Mutating a nanobody against a DUF3617 family protein

The target, a DUF3617 family protein from Alphaproteobacteria: MRILPPFALLSAALAWPAVSQAPGPLGAVERGQWELRSGDSPAGTVCLGDPFLLAQPQHGPQACTHEVISSDAHSVTVNYVCPGVGRGRTVLRVETPRLVQIDSQGLHNGTPFALRAQARKIGAC

The starting nanobody (VHH, 121 residues): QVQLVESGGGLVQAGDSLRLSCAASGLTSNIDLMGWFRQAPGREREFVASITASGSTFYGTDSVKGRFAISRDNAKNTMYLQMNSLKPEDTAVYYCAALVSFGYGGLEFYWGQGTQVTVSS

Predicted complex (target, then binder):
Amino acid sequence: MRILPPFALLSAALAWPAVSQAPGPLGAVERGQWELRSGDSPAGTVCLGDPFLLAQPQHGPQACTHEVISSDAHSVTVNYVCPGVGRGRTVLRVETPRLVQIDSQGLHNGTPFALRAQARKIGAC
Amino acid sequence: QVQLVESGGGLVQAGDSLRLSCAASGLTSNIDLMGWFRQAPGREREFVASITASGSTFYGTDSVKGRFAISRDNAKNTMYLQMNSLKPEDTAVYYCAALVSFGYGGLEFYWGQGTQVTVSS
Repeated sequence: MRILPPFALLSAALAWPAVSQAPGPLGAVERGQWELRSGDSPAGTVCLGDPFLLAQPQHGPQACTHEVISSDAHSVTVNYVCPGVGRGRTVLRVETPRLVQIDSQGLHNGTPFALRAQARKIGAC
Repeated sequence: QVQLVESGGGLVQAGDSLRLSCAASGLTSNIDLMGWFRQAPGREREFVASITASGSTFYGTDSVKGRFAISRDNAKNTMYLQMNSLKPEDTAVYYCAALVSFGYGGLEFYWGQGTQVTVSS
């Protein structure tokens, strides 16, 4: 008495998530454990799955929406909104798949911020 | 766009006061907030103070709270930072910033070129 769903007929011809949906250089950013630095000082680590998480360093890993405003060969500009907490505009410069420069500005709980950070992959999560 | 011009910086002695001005021009009707940031040599840019169009104020660190006062003249599109009891640690380039909101939740900061404040001991 096992009923197989009709979806068992789906084959390897399924369209995988297209790499072209990742904006420009952001699609090359590796998953894993990343360290954020402000100047020469460590500023924390994050287990990075969704590269858009690098767009919101002031707001951390909370759920926010992201919109790409522009992209070129090496950088992506992202607007993000964290409902009830704040919002920002971040330039991500992807120097390598393991090294991203972050320039982020916006509002956190009504207080303006402007920060620069470097994110570097340091290993696996 | 928005253009910002700072003035009022200079060289002073510890304990002195200075008043910085930031005049905004261009598409100024969209400015939601104006503020001051500062950057000392070898350090990251630091938030100092901000004021909204409605007059609400925020201050960055305890070291400036009570010594600095931000104000805004909306008719002149000009923001001021009164800096009292200056300390050598206040030495920095002071940048005026204006925050403009767009539809769909977007934000953009416009920055002045900065004005040097030097406080000698």

The site lies mostly on the target's beta strands. One part is a hairpin running from Gln105 to Ala114, with Asn109 and Gly110 at its turn and Pro112 just beyond. Next to it is a polar patch containing Asn79, Arg87 and Arg89. The starting nanobody meets the hairpin with residues from all three CDRs and with framework Phe37, Phe47 and Trp111, while CDR3 also reaches the arginines. Numbering is sequential along each chain, with no antibody scheme applied.

All complexes here are computer models, and the binding outcomes are predictions drawn from them, not measurements. Each round mutates the parent sequence, meaning the best design up to that point, and is compared with it.

1. S50T and F58Y are made together in CDR2, where Ser50 lies against the target's Pro112 and Phe58 against its Gly110. The double mutant is predicted to bind worse, so the parent sequence stays. The model cannot place it reliably, which leaves no new contacts to read. An added methyl or hydroxyl could be awkward so close to the hairpin, but the round cannot tell us which mutation is responsible.

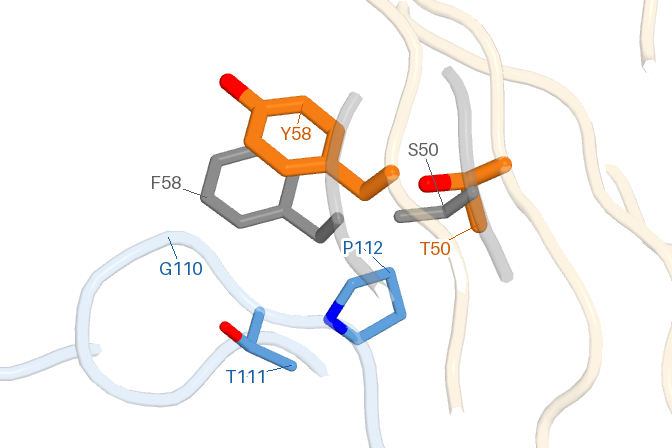
S50T and F58Y beside the target's Gly110, Thr111 and Pro112, with old side chains in gray, new ones in orange and target residues in blue. Only one of the repeated predictions is pictured each time, with dashes for its possible hydrogen bonds; some don't hold up in repeat predictions, and the text doesn't count them.

2. A53R puts a long, positive side chain at a CDR2 position where alanine has no consistent contact with the target. This design is predicted to bind better and becomes the parent sequence. Arg53 has no consistent contact either, and the nanobody's Phe58 loosens from the target's Gly110. The contacts do not explain the gain.

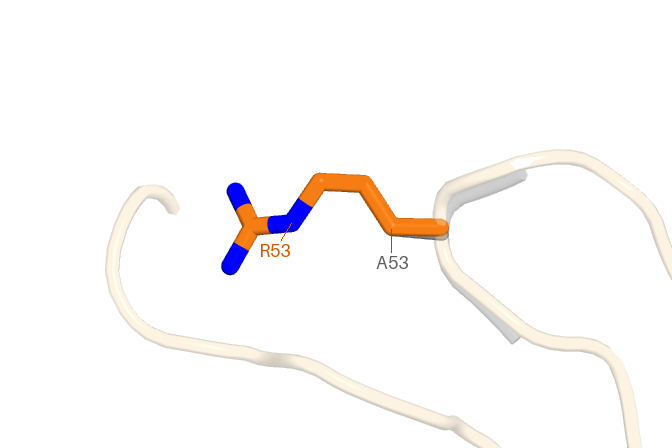
A53R, with no target residue near enough to be drawn.

3. S101A removes the CDR3 hydroxyl that hydrogen bonds to the target's Arg87. Predicted binding is about the same, and the mutation is not kept. Ala101 only grazes Arg87. Elsewhere, the nanobody's Phe58 settles back onto Gly110, and its Glu44 loses a hydrogen bond to the backbone of the target's Gly39. The serine's bond seems to be worth little, as often happens when water can serve as an equally good partner.

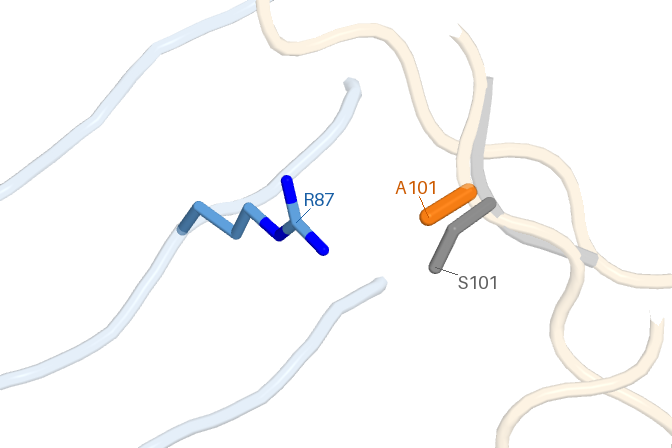
S101A next to the target's Arg87.

4. F109L swaps an aromatic ring for a branched aliphatic group in CDR3. Phe109 rests on the target's Gln105, Gly106 and Pro112, spanning both strands of the hairpin. The leucine variant is predicted to bind far worse and is dropped. It has no dependable modeled pose. Leucine is still hydrophobic, so the likely loss is the ring's reach and flat face, which suit the exposed backbone around a glycine.

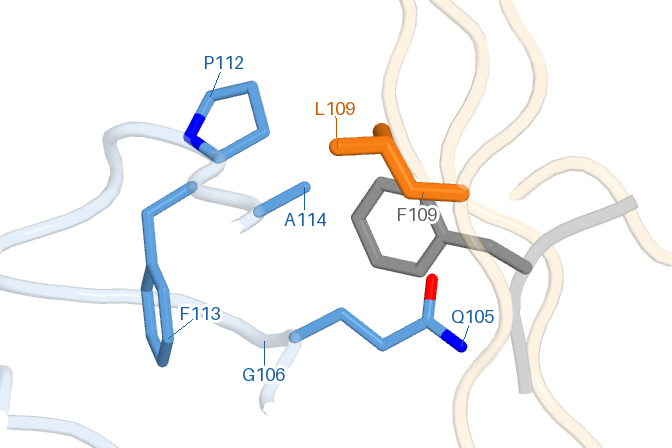
F109L with the target's Gln105, Gly106, Pro112, Phe113 and Ala114.

5. F109Y keeps the ring that covers the target's Gln105, Gly106 and Pro112, and adds a hydroxyl at its tip. The prediction is much worse binding, leaving the parent sequence as it is. Again the model finds no convincing arrangement for the complex. A ring alone is apparently not enough, and the extra polar group may be hard to fit without shifting it.

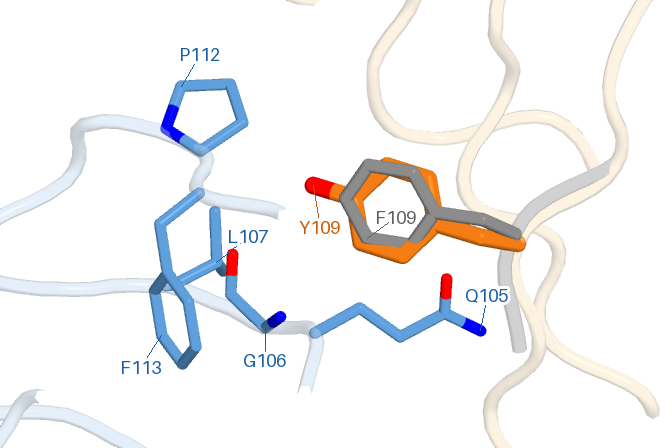
F109Y laid onto the parent's pose, near the target's Gln105, Gly106, Leu107, Pro112 and Phe113.

6. L33Y enlarges the CDR1 side chain that leans on the target's Pro112. With tyrosine here, the nanobody is predicted to bind far worse, so Leu33 stays. The variant's placement is too uncertain to assign contacts. Aromatic rings often stack well on proline, but the nanobody's Phe47, Ser50 and Phe109 already surround this one, and there may be no room for another ring.

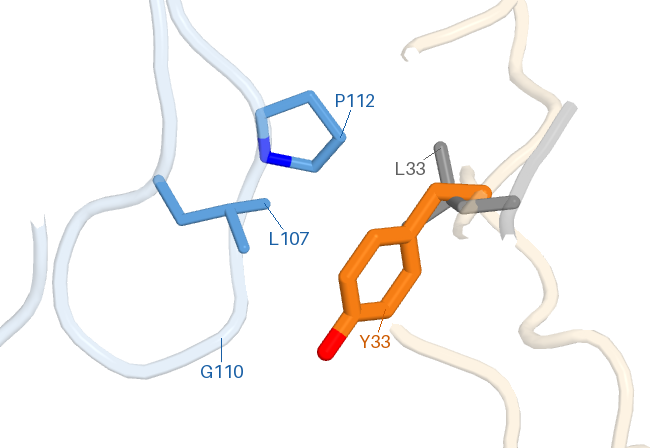
L33Y near the target's Leu107, Gly110 and Pro112.

7. F109G removes the whole side chain that sits on the target's Gln105, Gly106 and Pro112. This round gives a design predicted to bind far worse, and it is set aside. No trustworthy pose emerges. Glycine would be expected to leave a gap over the hairpin and make CDR3 more flexible, both of which are usually costly.

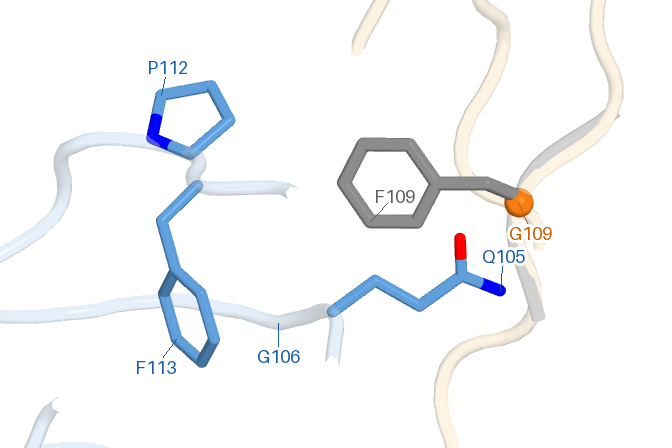
F109G laid onto the parent's pose, with the target's Gln105, Gly106, Pro112 and Phe113.

8. F58R replaces a CDR2 ring that, in the current parent sequence, only brushes the target's Gly110 and Thr111. The mutant is predicted to bind far better and takes over as parent, carrying Arg53 with it. Arg58 lies along Gly110 and Thr111 and hydrogen bonds to both Thr111 and the backbone of the target's Asn109. A turn exposes backbone carbonyls that a phenyl ring cannot hydrogen bond to. Arginine probably suits it because its long stem can pack while its guanidinium group donates hydrogen bonds.

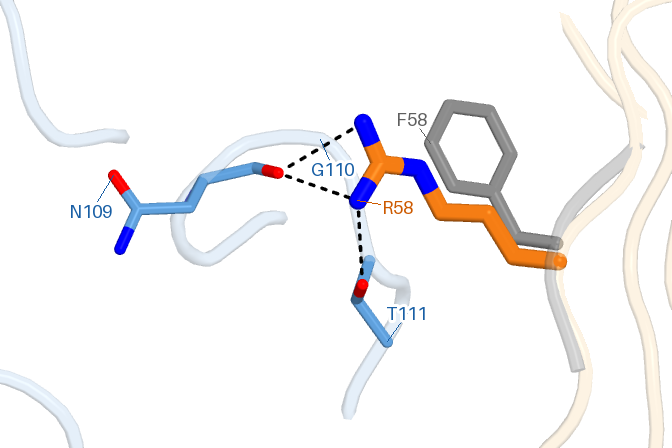
F58R at the target's Asn109, Gly110 and Thr111.

9. L107Y changes a CDR3 leucine that packs against the target's Arg87, Gly88, Arg89 and Gly106, and whose backbone hydrogen bonds to Arg89. The result is predicted to bind worse, and the leucine is retained. Tyr107 still touches Arg87 and reaches the target's own Leu107, but the other contacts are gone, including the backbone bond. The larger ring seems unable to settle into the shallow space beside the two glycines.

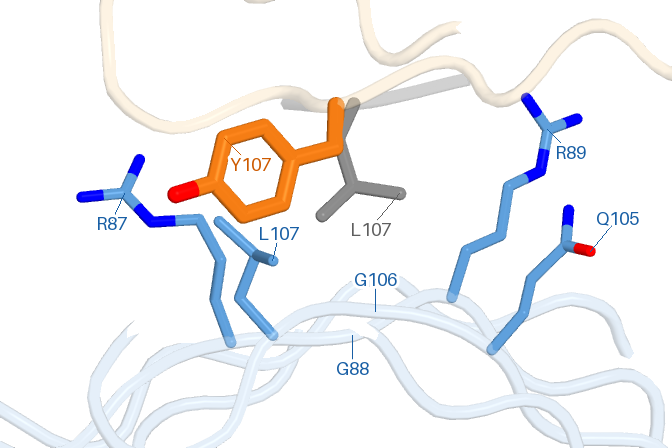
L107Y among the target's Arg87, Gly88, Arg89, Gln105, Gly106 and Leu107.

10. E108Y removes a negative charge from CDR3. Glu108 forms a salt bridge with the target's Arg89 in the starting model, though it hardly reaches that residue in the current parent. Predicted binding is essentially unchanged, so Glu108 remains. Tyr108 packs against Arg89, as aromatic rings often do with arginine. That contact may simply be worth about as much as a loose charge pair.

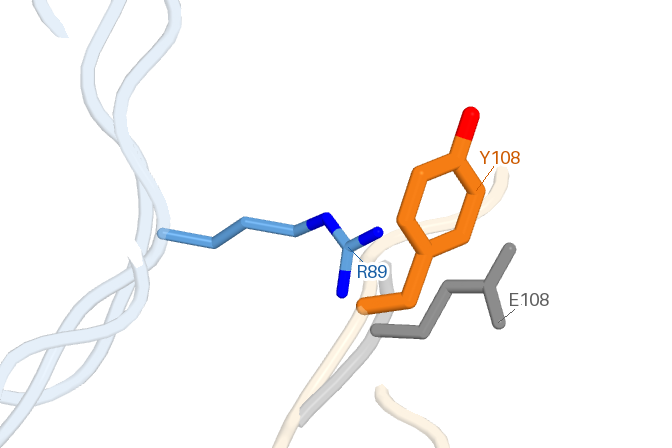
E108Y beside the target's Arg89.

11. F102D puts an acid in place of a CDR3 ring that makes only glancing contact with the target's Arg87. The variant is predicted to bind about as well as the parent sequence and is not carried forward. Asp102 does hydrogen bond to the target's Asn79 and form a salt bridge with Arg89, while the nanobody's Leu107 shifts from the target's Gly88 toward its Leu107. The cost of stripping water from these polar groups may cancel what the new bonds provide.

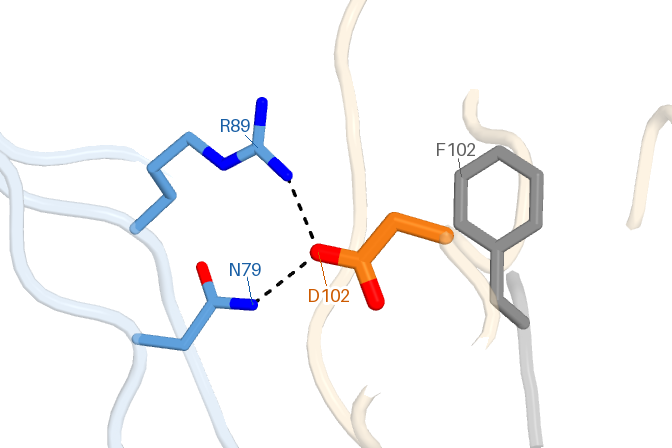
F102D with the target's Asn79 and Arg89.

12. F109Y is tried again, this time in the parent sequence containing Arg58, where Phe109 still covers the target's Gln105, Gly106 and Pro112. It is predicted to bind worse, a milder setback than in round 5, and Phe109 is kept. Now there is a pose to inspect. Tyr109 packs on Gln105 and Gly106 and hydrogen bonds to the Gly106 backbone, but loses Pro112. Accommodating the hydroxyl seems to draw the ring off the proline, while Arg58 may help hold the complex in place.

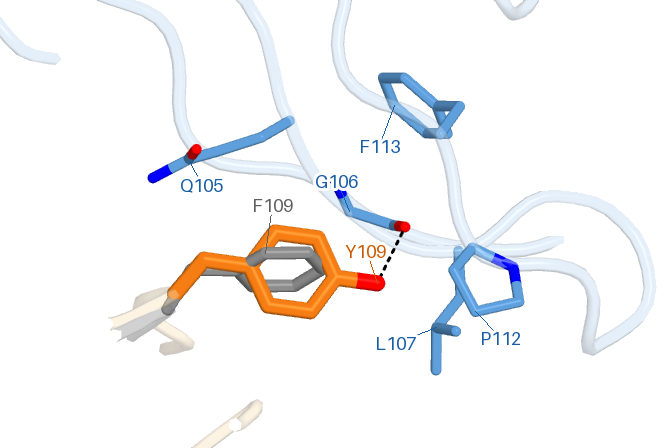
F109Y beside the target's Gln105, Gly106, Leu107, Pro112 and Phe113.

13. G105V adds a side chain to a CDR3 glycine that lies just within reach of the target's Val81 and Arg87. The prediction shows no real change in binding, and the parent sequence stands. Val105 packs against the target's Glu67, Asn79 and Val81, and the backbone of the nanobody's Tyr104 gains a hydrogen bond to Arg87. There is evidently room for valine, but the added contacts bring no clear benefit, perhaps because this surface is largely polar.

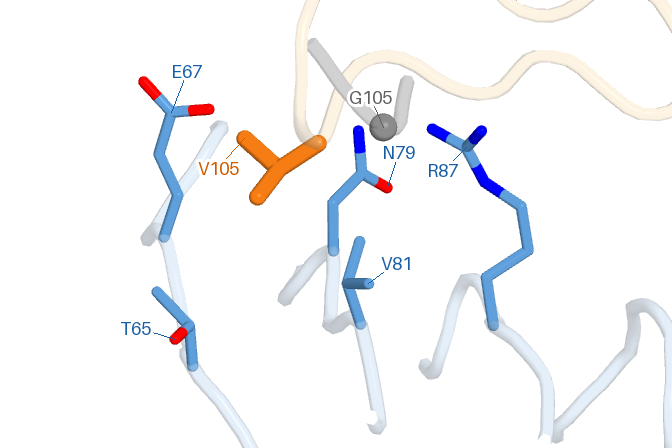
G105V near the target's Thr65, Glu67, Asn79, Val81 and Arg87.

14. L99I and S101D are made together in CDR3, where Leu99 packs on the target's Leu107 and Ser101 hydrogen bonds to its Arg87. The pair is predicted to bind better, and both mutations enter the parent sequence. Asp101 forms a salt bridge with Arg87, while Ile99 only skims Pro112. The backbone of the nanobody's Gly105 now hydrogen bonds to the target's Asn79 and Arg89, and the nanobody's Leu107 trades Gly88 for the target's Leu107. Charge pairing and a better seated loop are plausible reasons, but neither mutation is tested alone, so the credit belongs to the pair.

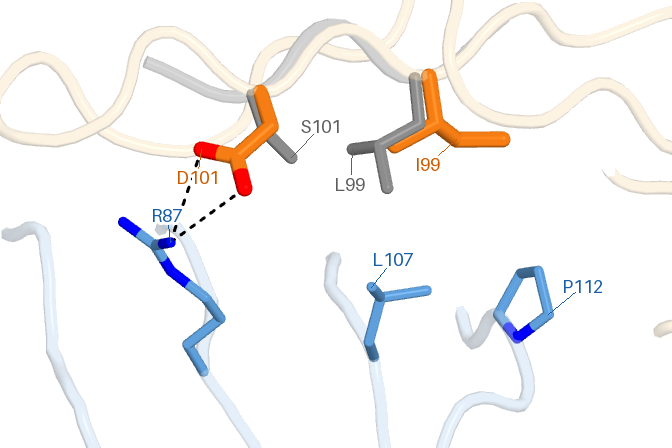
L99I and S101D with the target's Arg87, Leu107 and Pro112.

15. R58K and F109L alter two contacts with the hairpin. Arg58 packs on the target's Gly110 and Thr111 and bonds to Thr111 and the Asn109 backbone, while Phe109 covers Gln105, Gly106 and Pro112. This combination is predicted to bind worse, and neither mutation is adopted. Lys58 keeps the packing and the Asn109 bond but loses the bond to Thr111, and Leu109 holds only Gln105. The nanobody's Ile99 moves onto Pro112, and its Gly105 loses its backbone bonds. Round 4 makes F109L a likely contributor, but the effect of lysine cannot be separated out.

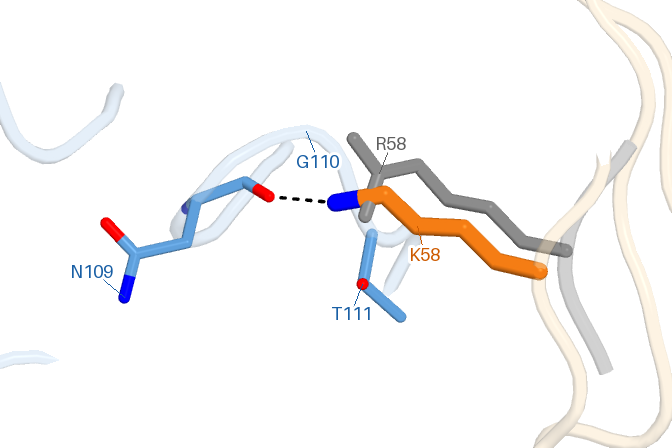
R58K at the target's Asn109, Gly110 and Thr111.

16. R58N and G105H shorten the side chain that grips the target's Asn109, Gly110 and Thr111, and enlarge the residue whose backbone bonds to its Asn79 and Arg89. Together they are predicted to bind worse, so the parent sequence is unchanged. Asn58 makes only faint contact with Gly110 and Thr111, and His105 keeps the Asn79 bond but loses the one to Arg89. Asparagine is probably too short to do arginine's job, although the histidine could also contribute.

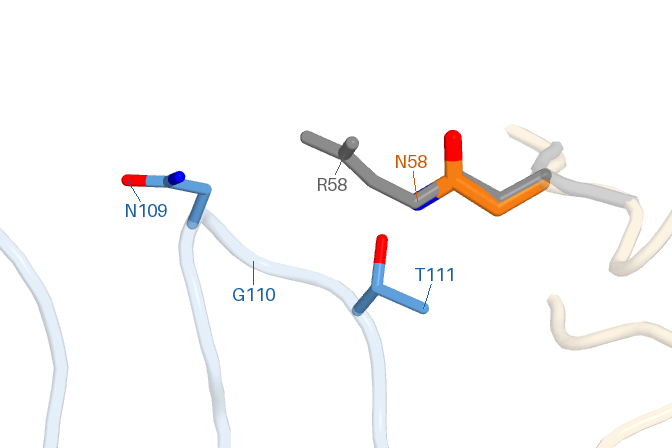
R58N at the target's Asn109, Gly110 and Thr111.

17. L33I moves the branch point of the CDR1 side chain that rests on the target's Pro112. Binding is predicted to be about level with the parent sequence, which keeps Leu33. Ile33 packs on the target's Leu107 instead, and the nanobody's Ile99 closes in on Pro112. Set beside the tyrosine of round 6, this suggests that the position tolerates a change of shape as long as the side chain stays modest in size and aliphatic.

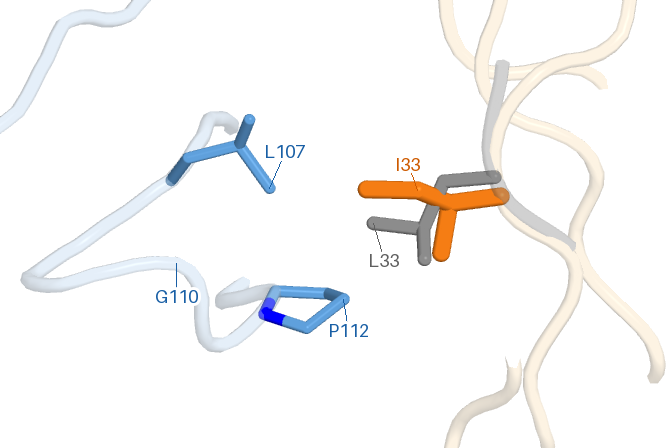
L33I near the target's Leu107, Gly110 and Pro112.

The best design overall is the one from round 14, which carries A53R, F58R, L99I and S101D. It is predicted to bind far better than the starting nanobody, and its interface is modeled with confidence.

Its sequence: QVQLVESGGGLVQAGDSLRLSCAASGLTSNIDLMGWFRQAPGREREFVASITRSGSTRYGTDSVKGRFAISRDNAKNTMYLQMNSLKPEDTAVYYCAAIVDFGYGGLEFYWGQGTQVTVSS

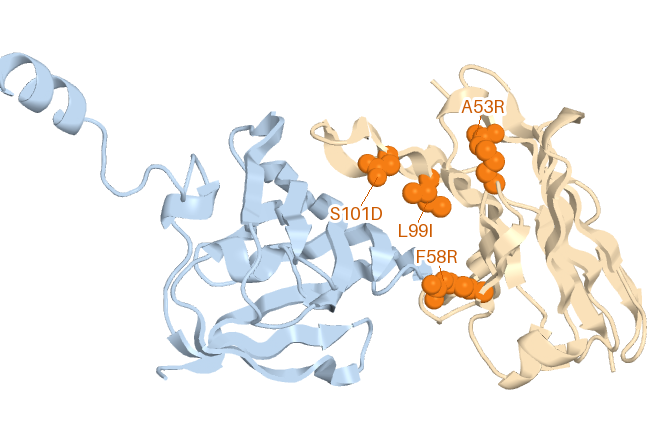
The final complex, with the target in pale blue, the nanobody in pale orange and the side chains that differ from the start as orange spheres.

So what does this target want? The predictions favor close, mostly nonpolar packing on its hairpin, especially around Pro112. The nanobody's Phe109 is preferred over every substitute tried, and position 33 suits leucine or isoleucine. Ser50 and framework Phe37 and Phe47 complete the cover on the proline, while Trp111 bonds to the target's Gln105 and packs on Ala114, though the framework residues are never varied. At the hairpin's turn, the models favor a long hydrogen bond donor, with the nanobody's Arg58 giving the clearest single gain.

Over the target's Arg87 and Arg89, the predictions favor a CDR3 with Leu107 packed close and Asp101, introduced together with Ile99, supplying a countercharge. Glu108 pairs with Arg89 and the Gly105 backbone bonds to Asn79 and Arg89, but these positions tolerate tyrosine and valine respectively. Arg53 is also favored, for no visible reason. The things to avoid, according to the models, are tyrosine at nanobody positions 33, 107 and 109, a smaller residue at 109, and the assumption that an extra contact or salt bridge must improve predicted binding.